Ranking nanobody variants against a Flavobacteriales GTP-binding protein

The surface this nanobody covers is a helical face of a GTP-binding protein from Flavobacteriales. It mixes leucine, valine, phenylalanine and methionine with acidic and other polar side chains. The target sequence may represent just one domain of the protein.

Target sequence: MITKHPIYQDFPEYADKIKDLYHHNDEFQVLLHSYTELDDKIYKIETDQELAMDDELSQLRKDRVFLKDMIYNYLQQN

Starting nanobody (VHH): QVQLVESGGGVVQPGRSLRLSCAASGFTFSIFGMGWYRQAPGKQRELVARINSGGSTTNYADSVKGRFTISRDNSKNTMYLQMNSLKPEDTAVYYCAAESRSGSKSLPLHWGQGTQVTVSS

Predicted complex (target, then binder):
């Protein structure tokens, strides 16, 4: 049941736009990389590859939602 | 709820020092880079100093190198800017920002409300 959360799962209707923005928008590239790195960290904690307290993991999940919302805003505005 | 609250601004004479603080809450401070920016009247907001999430890498605007020092204490969720040898040209509203970073690039994600620094005789 533990899986990574690639951004395309949340925004399948934006797949082409995500690809375009990633290649020509430096700010979007930073956001997407930051999201991916955070998602990888959460995955490592959830699969016992990295240690974290429950409160820390809870906040990291909220941070992931925050980055996802920022990505969505870019998709809506560009 | 993400909050960034600056403090430590004021009115000082040229040559004096001030220390700014930025208290952060509502996010995992230790995984985000942080930056200090400033905006003088009629000018664009400009980067003053930047620090990575671990505190090991800092960058400064040329105009403040050797005078200003950025630091952070991840155990206190606080970033600092020590401003020495202040000049009238340093007069501005100073903002802290939480930044997302990938490689050498960064993106300010959240801003504080700002704190006024005025350097005048």

Numbering runs sequentially along each chain and follows no antibody scheme. The binder uses two loops: CDR1 lies near target Leu38, Gln59, Leu60 and Asp63, while CDR3 covers the target from Asp26 to Ser34 and reaches across to its Phe66 and Met70. All structures and binding changes here are computed rather than measured, and reflect how a prediction rates each variant's interface. Every substitution is in the binder, and each step is built on, and compared with, the best design so far.

1. Phe27Tyr adds a hydroxyl to a CDR1 ring that only grazes target Gln59 and Asp63. Predicted affinity is improved, and Tyr27 is carried forward. The tyrosine touches the same residues just as lightly, so the contacts do not explain the gain.

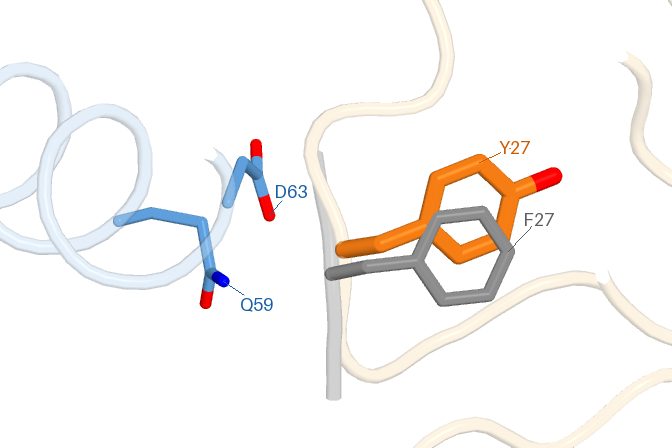
Phe27Tyr beside target Gln59 and Asp63, with the old side chain gray, the new one orange and target residues blue. Dashes in these pictures mark polar contacts in a single prediction; some don't hold up in repeat predictions, and the text doesn't count them.

2. Ser100Gly and Lys105Pro change CDR3 together. Ser100 hydrogen-bonds to target Ser34, while Lys105 lies against target Asp26, forms a salt bridge with it and hydrogen-bonds to target Gln29. The modelled consequence for complex formation is a large loss, and the pair is dropped. No reliable pose emerges. Proline cannot make lysine's polar contacts and restricts the backbone, but this step alone cannot apportion the blame.

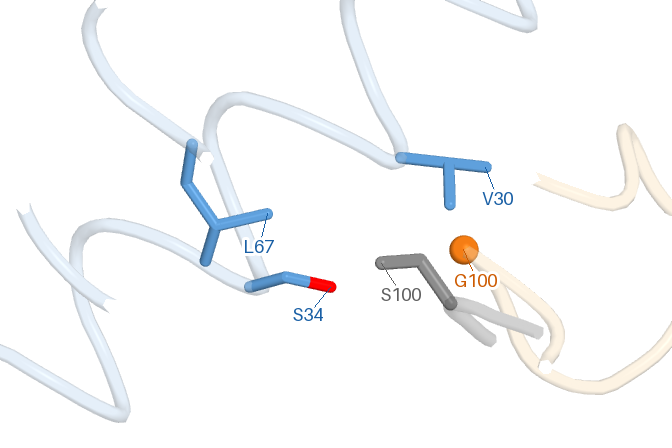
Ser100Gly, overlaid on the earlier pose, with target Val30, Ser34 and Leu67.

3. Ser100Arg puts a long, charged side chain in place of the serine bonded to target Ser34. The best design so far is predicted to remain much the better binder. The variant cannot be placed with confidence, plausibly because arginine needs more room than exists this close to the helix.

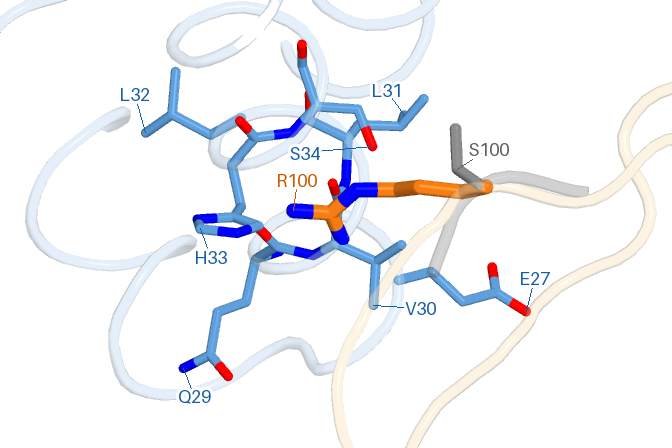
Ser100Arg, overlaid on the earlier pose, with target residues including Val30, Leu31 and Ser34.

4. Lys105Tyr replaces the binder's partner for target Asp26 and Gln29 with a neutral aromatic residue. Predicted affinity is severely compromised, so lysine stays. There is no dependable pose to inspect, but tyrosine cannot form a salt bridge, which suggests that the charge pairing matters.

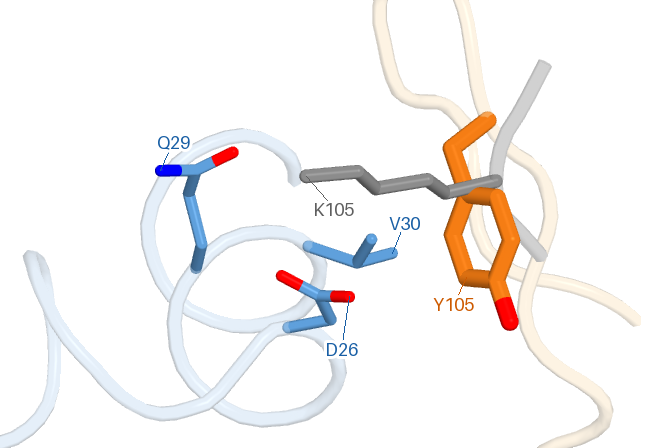
Lys105Tyr with target Asp26, Gln29 and Val30.

5. Tyr27Lys swaps the ring that brushes target Gln59 and Asp63 for a flexible, positive chain. The computed effect on binding is a large loss, and tyrosine is retained. The binding geometry becomes uncertain. Despite the nearby acid, a charge may be worth less here than a ring that helps hold CDR1 in shape.

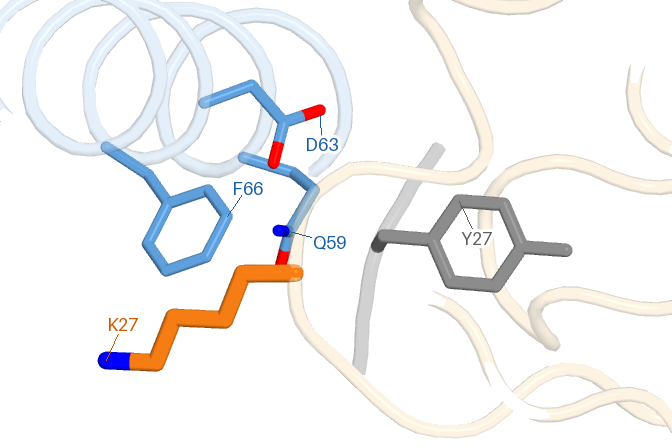
Tyr27Lys with target Gln59, Asp63 and Phe66.

6. Thr28Trp enlarges a CDR1 residue that rests on target Leu60 and hydrogen-bonds to target Asp63 through both backbone and side chain. The best design so far is expected to bind far better than this variant, which finds no convincing placement. Tryptophan lacks the hydroxyl, and its bulk probably also pushes the backbone away from the aspartate.

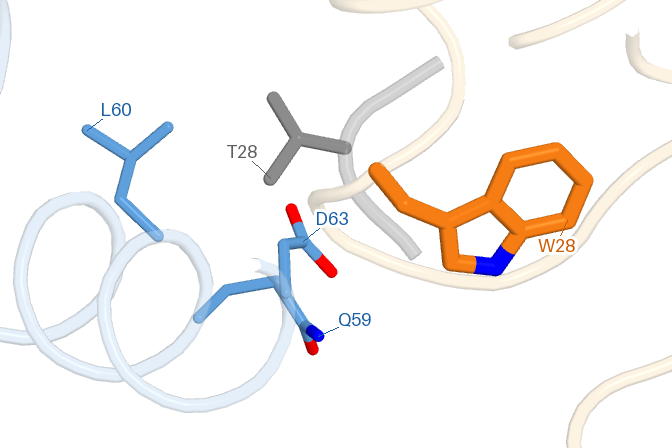
Thr28Trp, overlaid on the earlier pose, with target Gln59, Leu60 and Asp63.

7. Leu109Asp introduces an acid where CDR3 leans on target Phe66 and Met70. Modelled affinity falls sharply, and leucine stays. The new contacts cannot be read with confidence, but stripping water from a carboxylate to set it against nonpolar side chains is likely to be costly.

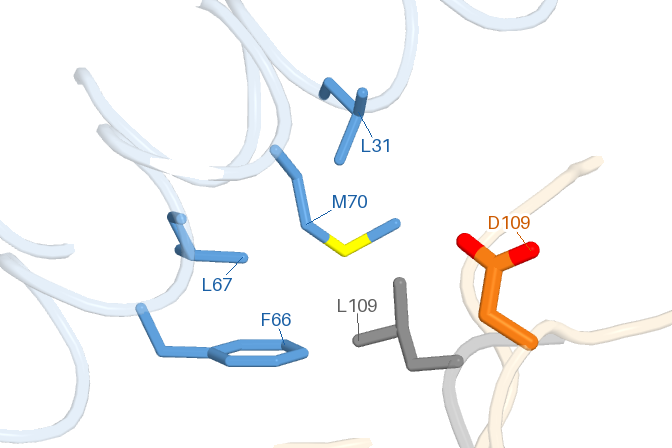
Leu109Asp, overlaid on the earlier pose, with target Leu31, Phe66, Leu67 and Met70.

8. Ser100Gly, now alone, removes the side chain that hydrogen-bonds to target Ser34. The predicted result for complex formation is a gain, and Gly100 is carried forward. Glycine only skims target Val30 and Ser34, while binder Leu107 picks up target Val30 and binder Leu109 loses its packing against target Phe66. A smaller, more flexible residue may let the loop settle more favorably. This also points to Lys105Pro as the trouble in step 2.

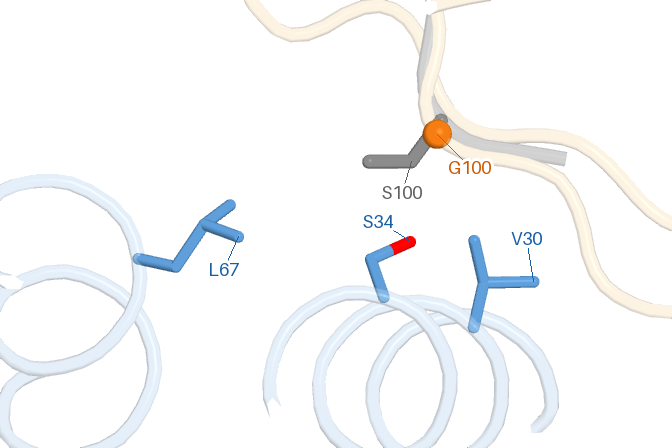
Ser100Gly with target Val30, Ser34 and Leu67.

9. Phe32Leu and Lys105Pro alter both loops. Phe32 now sits against target Asp63 and Leu67, and Lys105 still engages target Asp26 and Gln29. The best design so far keeps a wide lead in predicted binding, and the variant has no trustworthy pose. The proline could account for that, so the effect of Leu32 remains unknown.

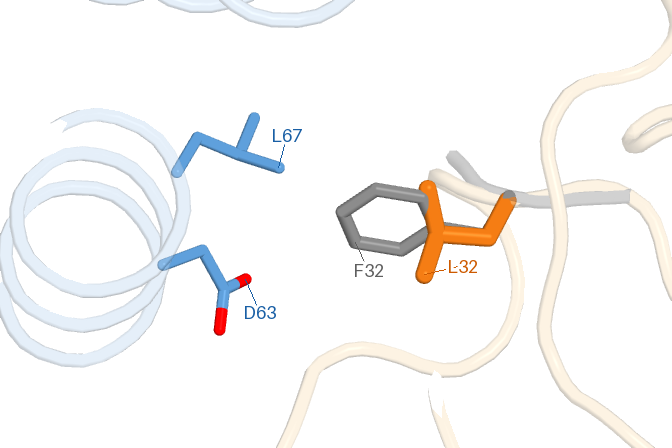
Phe32Leu, overlaid on the earlier pose, with target Asp63 and Leu67.

10. Ile31Tyr and Gly100Tyr add a ring to each loop. At this stage Ile31 contacts target Lys41 and Leu60, and Gly100 lightly meets target Val30 and Ser34. Computed affinity is greatly reduced, and neither is kept. The complex is poorly defined. Crowding at position 100 would fit the arginine result, though Tyr31 may contribute.

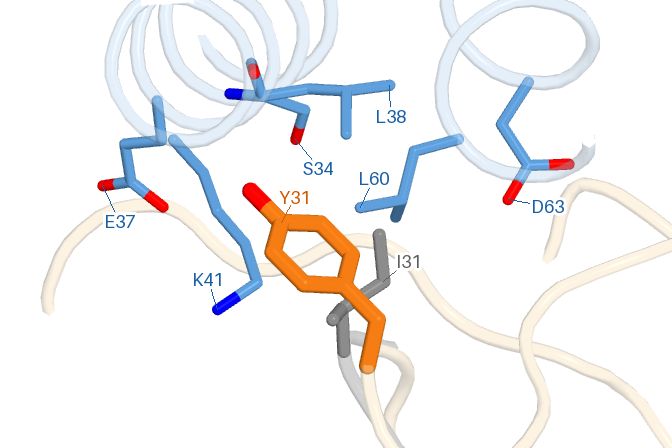
Ile31Tyr with target residues including Leu38, Lys41 and Leu60.

11. Gly100Ile places a branched hydrophobic group where glycine hardly reaches target Val30 and Ser34. The expected consequence for binding is a loss, so glycine stays. Isoleucine does nestle against target Val30, Leu31 and Ser34, and binder Lys105 gains target Val30. However, binder Phe32 loses its packing with target Leu67, and binder Leu107 with target Val30. Filling this space seems to disturb more useful contacts elsewhere.

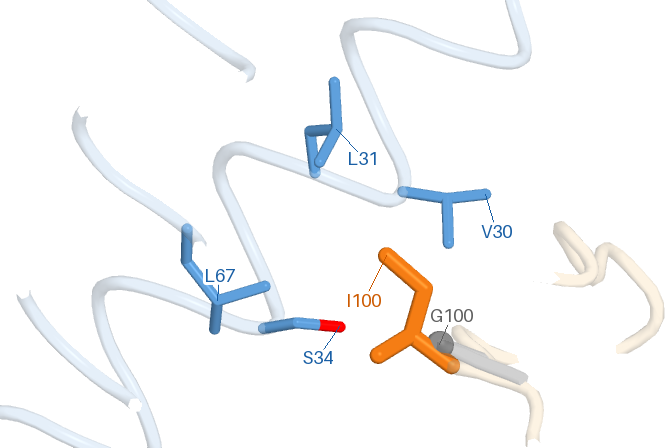
Gly100Ile with target Val30, Leu31, Ser34 and Leu67.

12. Gly100Ile and Leu107Lys replace the glycine near target Val30 and Ser34 and the leucine lying across target Glu27, Val30 and Leu31. The best design so far is modelled as by far the stronger binder. No clear pose results. The drop exceeds that for Ile100 alone, suggesting that lysine suits this largely nonpolar patch poorly, even beside a glutamate.

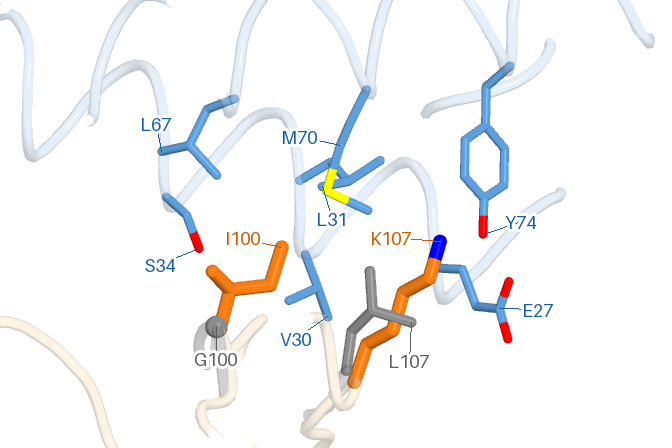
Leu107Lys and Gly100Ile, overlaid on the earlier pose, with target residues including Glu27, Val30, Leu31 and Ser34.

13. Tyr27Asn puts a small amide in place of the ring at the edge of target Gln59 and Asp63. Predicted affinity is heavily compromised, and tyrosine stays. The variant's placement is unreliable. As with lysine, a polar replacement may deprive CDR1 of hydrophobic support.

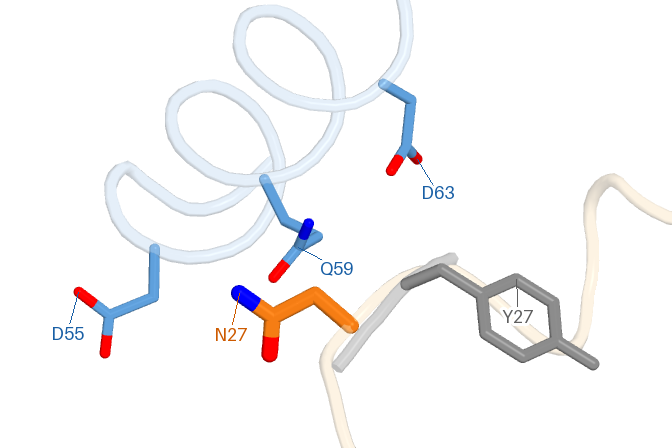
Tyr27Asn, overlaid on the earlier pose, with target Asp55, Gln59 and Asp63.

14. Tyr27His offers a different ring at the same glancing contact with target Gln59 and Asp63. For complex formation, the prediction is a large loss with no settled pose, and histidine is rejected. Aromaticity alone is apparently not enough, perhaps because this ring is smaller and more polar.

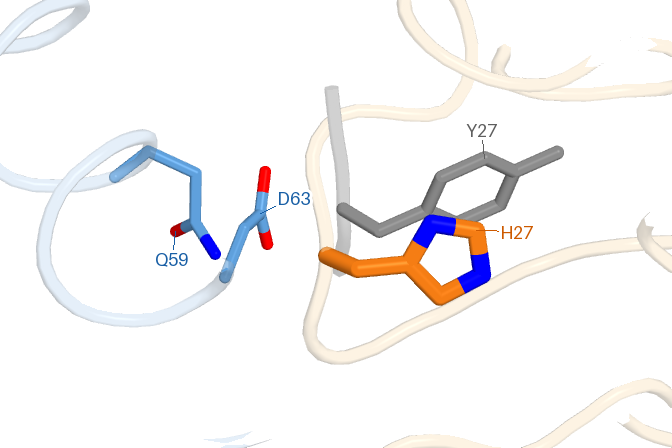
Tyr27His with target Gln59 and Asp63.

15. Ser102Gln and Leu107Val lengthen one CDR3 side chain and shorten another. Ser102 touches target Val30 and His33, hydrogen-bonding to the latter, and Leu107 covers target Glu27, Val30 and Leu31. The best design so far is predicted to be outperformed, and both substitutions are carried forward. Each new residue keeps its predecessor's packing partners, but the hydrogen bond disappears and binder Ile31 eases off target Leu60. The contacts offer no clear reason for the gain, and neither substitution can be credited alone.

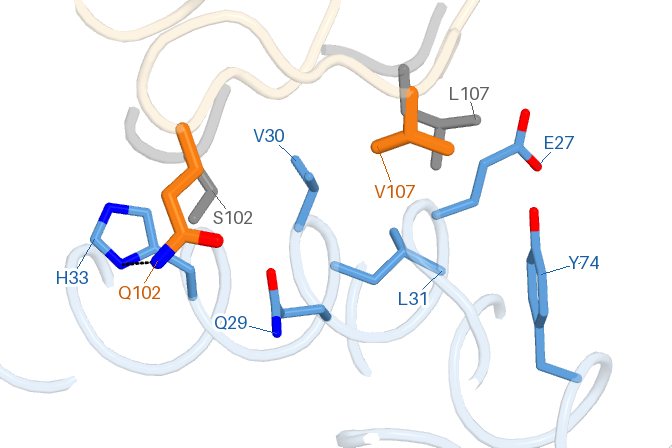
Ser102Gln and Leu107Val with target residues including Glu27, Val30, Leu31 and His33.

16. Ile31Pro and Phe32Tyr change neighbors in CDR1. Ile31 now only brushes target Leu38, Lys41, Leu60 and Asp63, while Phe32 presses against target Asp63 and Leu67. Expected affinity is much weaker, so both are discarded. Without a credible pose the cause is open: proline may distort the loop, or the added hydroxyl may fit badly.

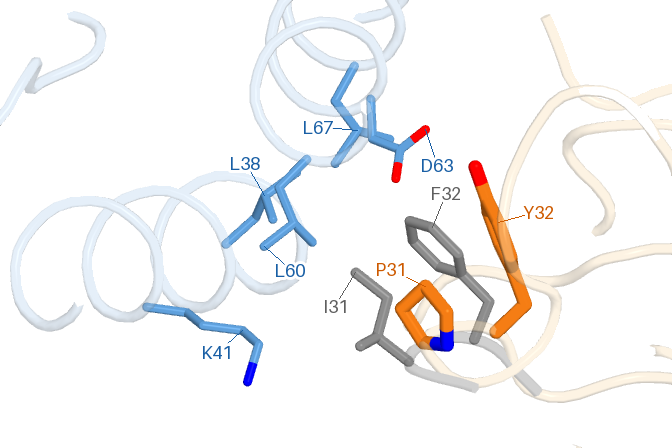
Ile31Pro and Phe32Tyr, overlaid on the earlier pose, with target Leu38, Lys41, Leu60, Asp63 and Leu67.

17. Ile31Pro is paired with Leu109His. Ile31 has the same faint contacts, and Leu109 now rests on target Leu67 and Met70. The modelled consequence for binding is a large loss, and the pair is dropped. The pose is again uncertain. A polar ring on this greasy patch would echo step 7, but the proline shared with step 16 could equally be responsible.

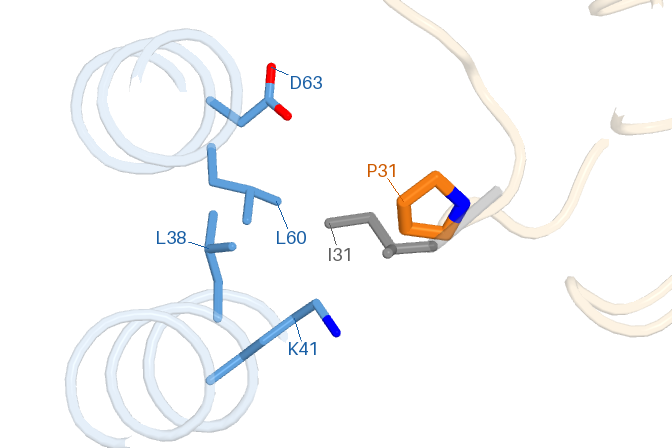
Ile31Pro, overlaid on the earlier pose, with target Leu38, Lys41, Leu60 and Asp63.

18. Val107Ser puts a small polar residue where valine meets target Glu27, Val30 and Leu31. The best design so far stays far ahead in computed binding. The variant has no well-defined placement, and the likely reason is that serine offers too little nonpolar surface to the target's valine and leucine.

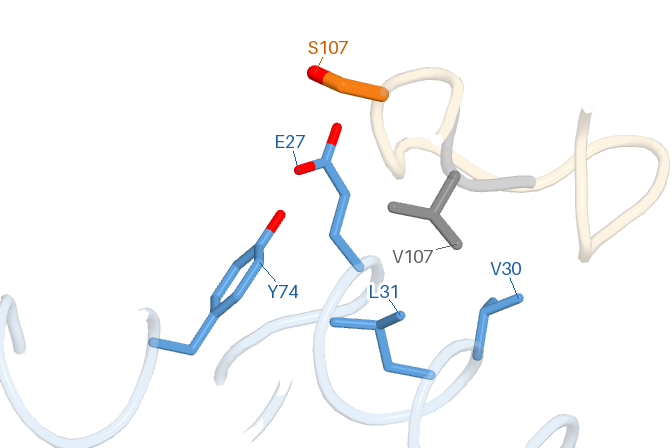
Val107Ser, overlaid on the earlier pose, with target Glu27, Val30, Leu31 and Tyr74.

19. Tyr27Val and Ile31Leu replace two lightly engaged residues, the first near target Gln59 and Asp63, the second near target Leu38, Lys41, Leu60 and Asp63. Predicted affinity is compromised, and neither is kept. Val27 remains peripheral, Leu31 settles on target Leu60, and binder Val2 and Leu109 gain target Phe66. Meanwhile, packing is lost between binder Phe32 and target Asp63, and between binder Leu109 and target Leu67. That exchange may be unfavorable overall, though either substitution could drive it.

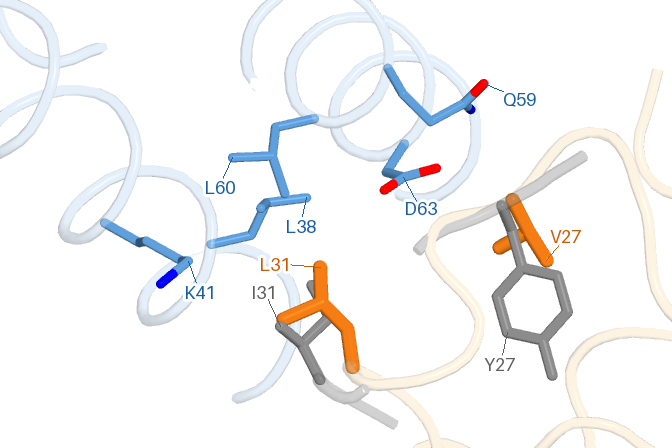
Tyr27Val and Ile31Leu with target Leu38, Lys41, Gln59, Leu60 and Asp63.

The best design overall is the one from step 15, carrying Phe27Tyr, Ser100Gly, Ser102Gln and Leu107Val. It is predicted to bind far better than the start, although confidence in its modelled interface is only moderate.

Final nanobody: QVQLVESGGGVVQPGRSLRLSCAASGYTFSIFGMGWYRQAPGKQRELVARINSGGSTTNYADSVKGRFTISRDNSKNTMYLQMNSLKPEDTAVYYCAAEGRQGSKSVPLHWGQGTQVTVSS

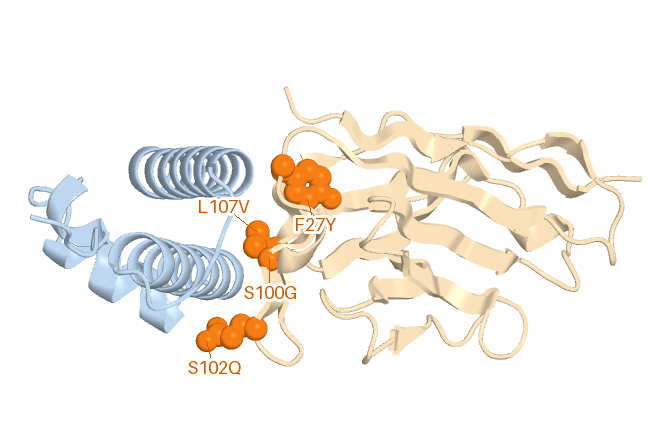
The final complex, with the target pale blue, the binder pale orange and side chains that differ from the start as orange spheres.

So what does this target want from a binder? In CDR1, the predictions favor the Gly26 backbone hydrogen-bonded to target Gln59, a compact Thr28 bonded to target Asp63, and Phe32 against target Asp63 and Leu67. Binder position 27 does best with a large, mostly hydrophobic ring, tyrosine ahead of phenylalanine, even though it scarcely meets the target.

In CDR3, they favor glycine at position 100 and a positive Lys105 opposite target Asp26. Aliphatic side chains suit the nonpolar patches, with Val107 on target Val30 and Leu31, and Leu109 on target Leu67 and Met70. Binder Gln102, tested only alongside Val107, lies against target Val30 and His33, and binder His110 covers target Phe66.

The predictions argue against bulk at binder position 100, tryptophan at 28, lysine, asparagine or histidine at 27, loss of the lysine at 105, and polar or charged residues at 107 and 109. Every variant with proline at 31 or 105 also fares badly, though each carries a second substitution.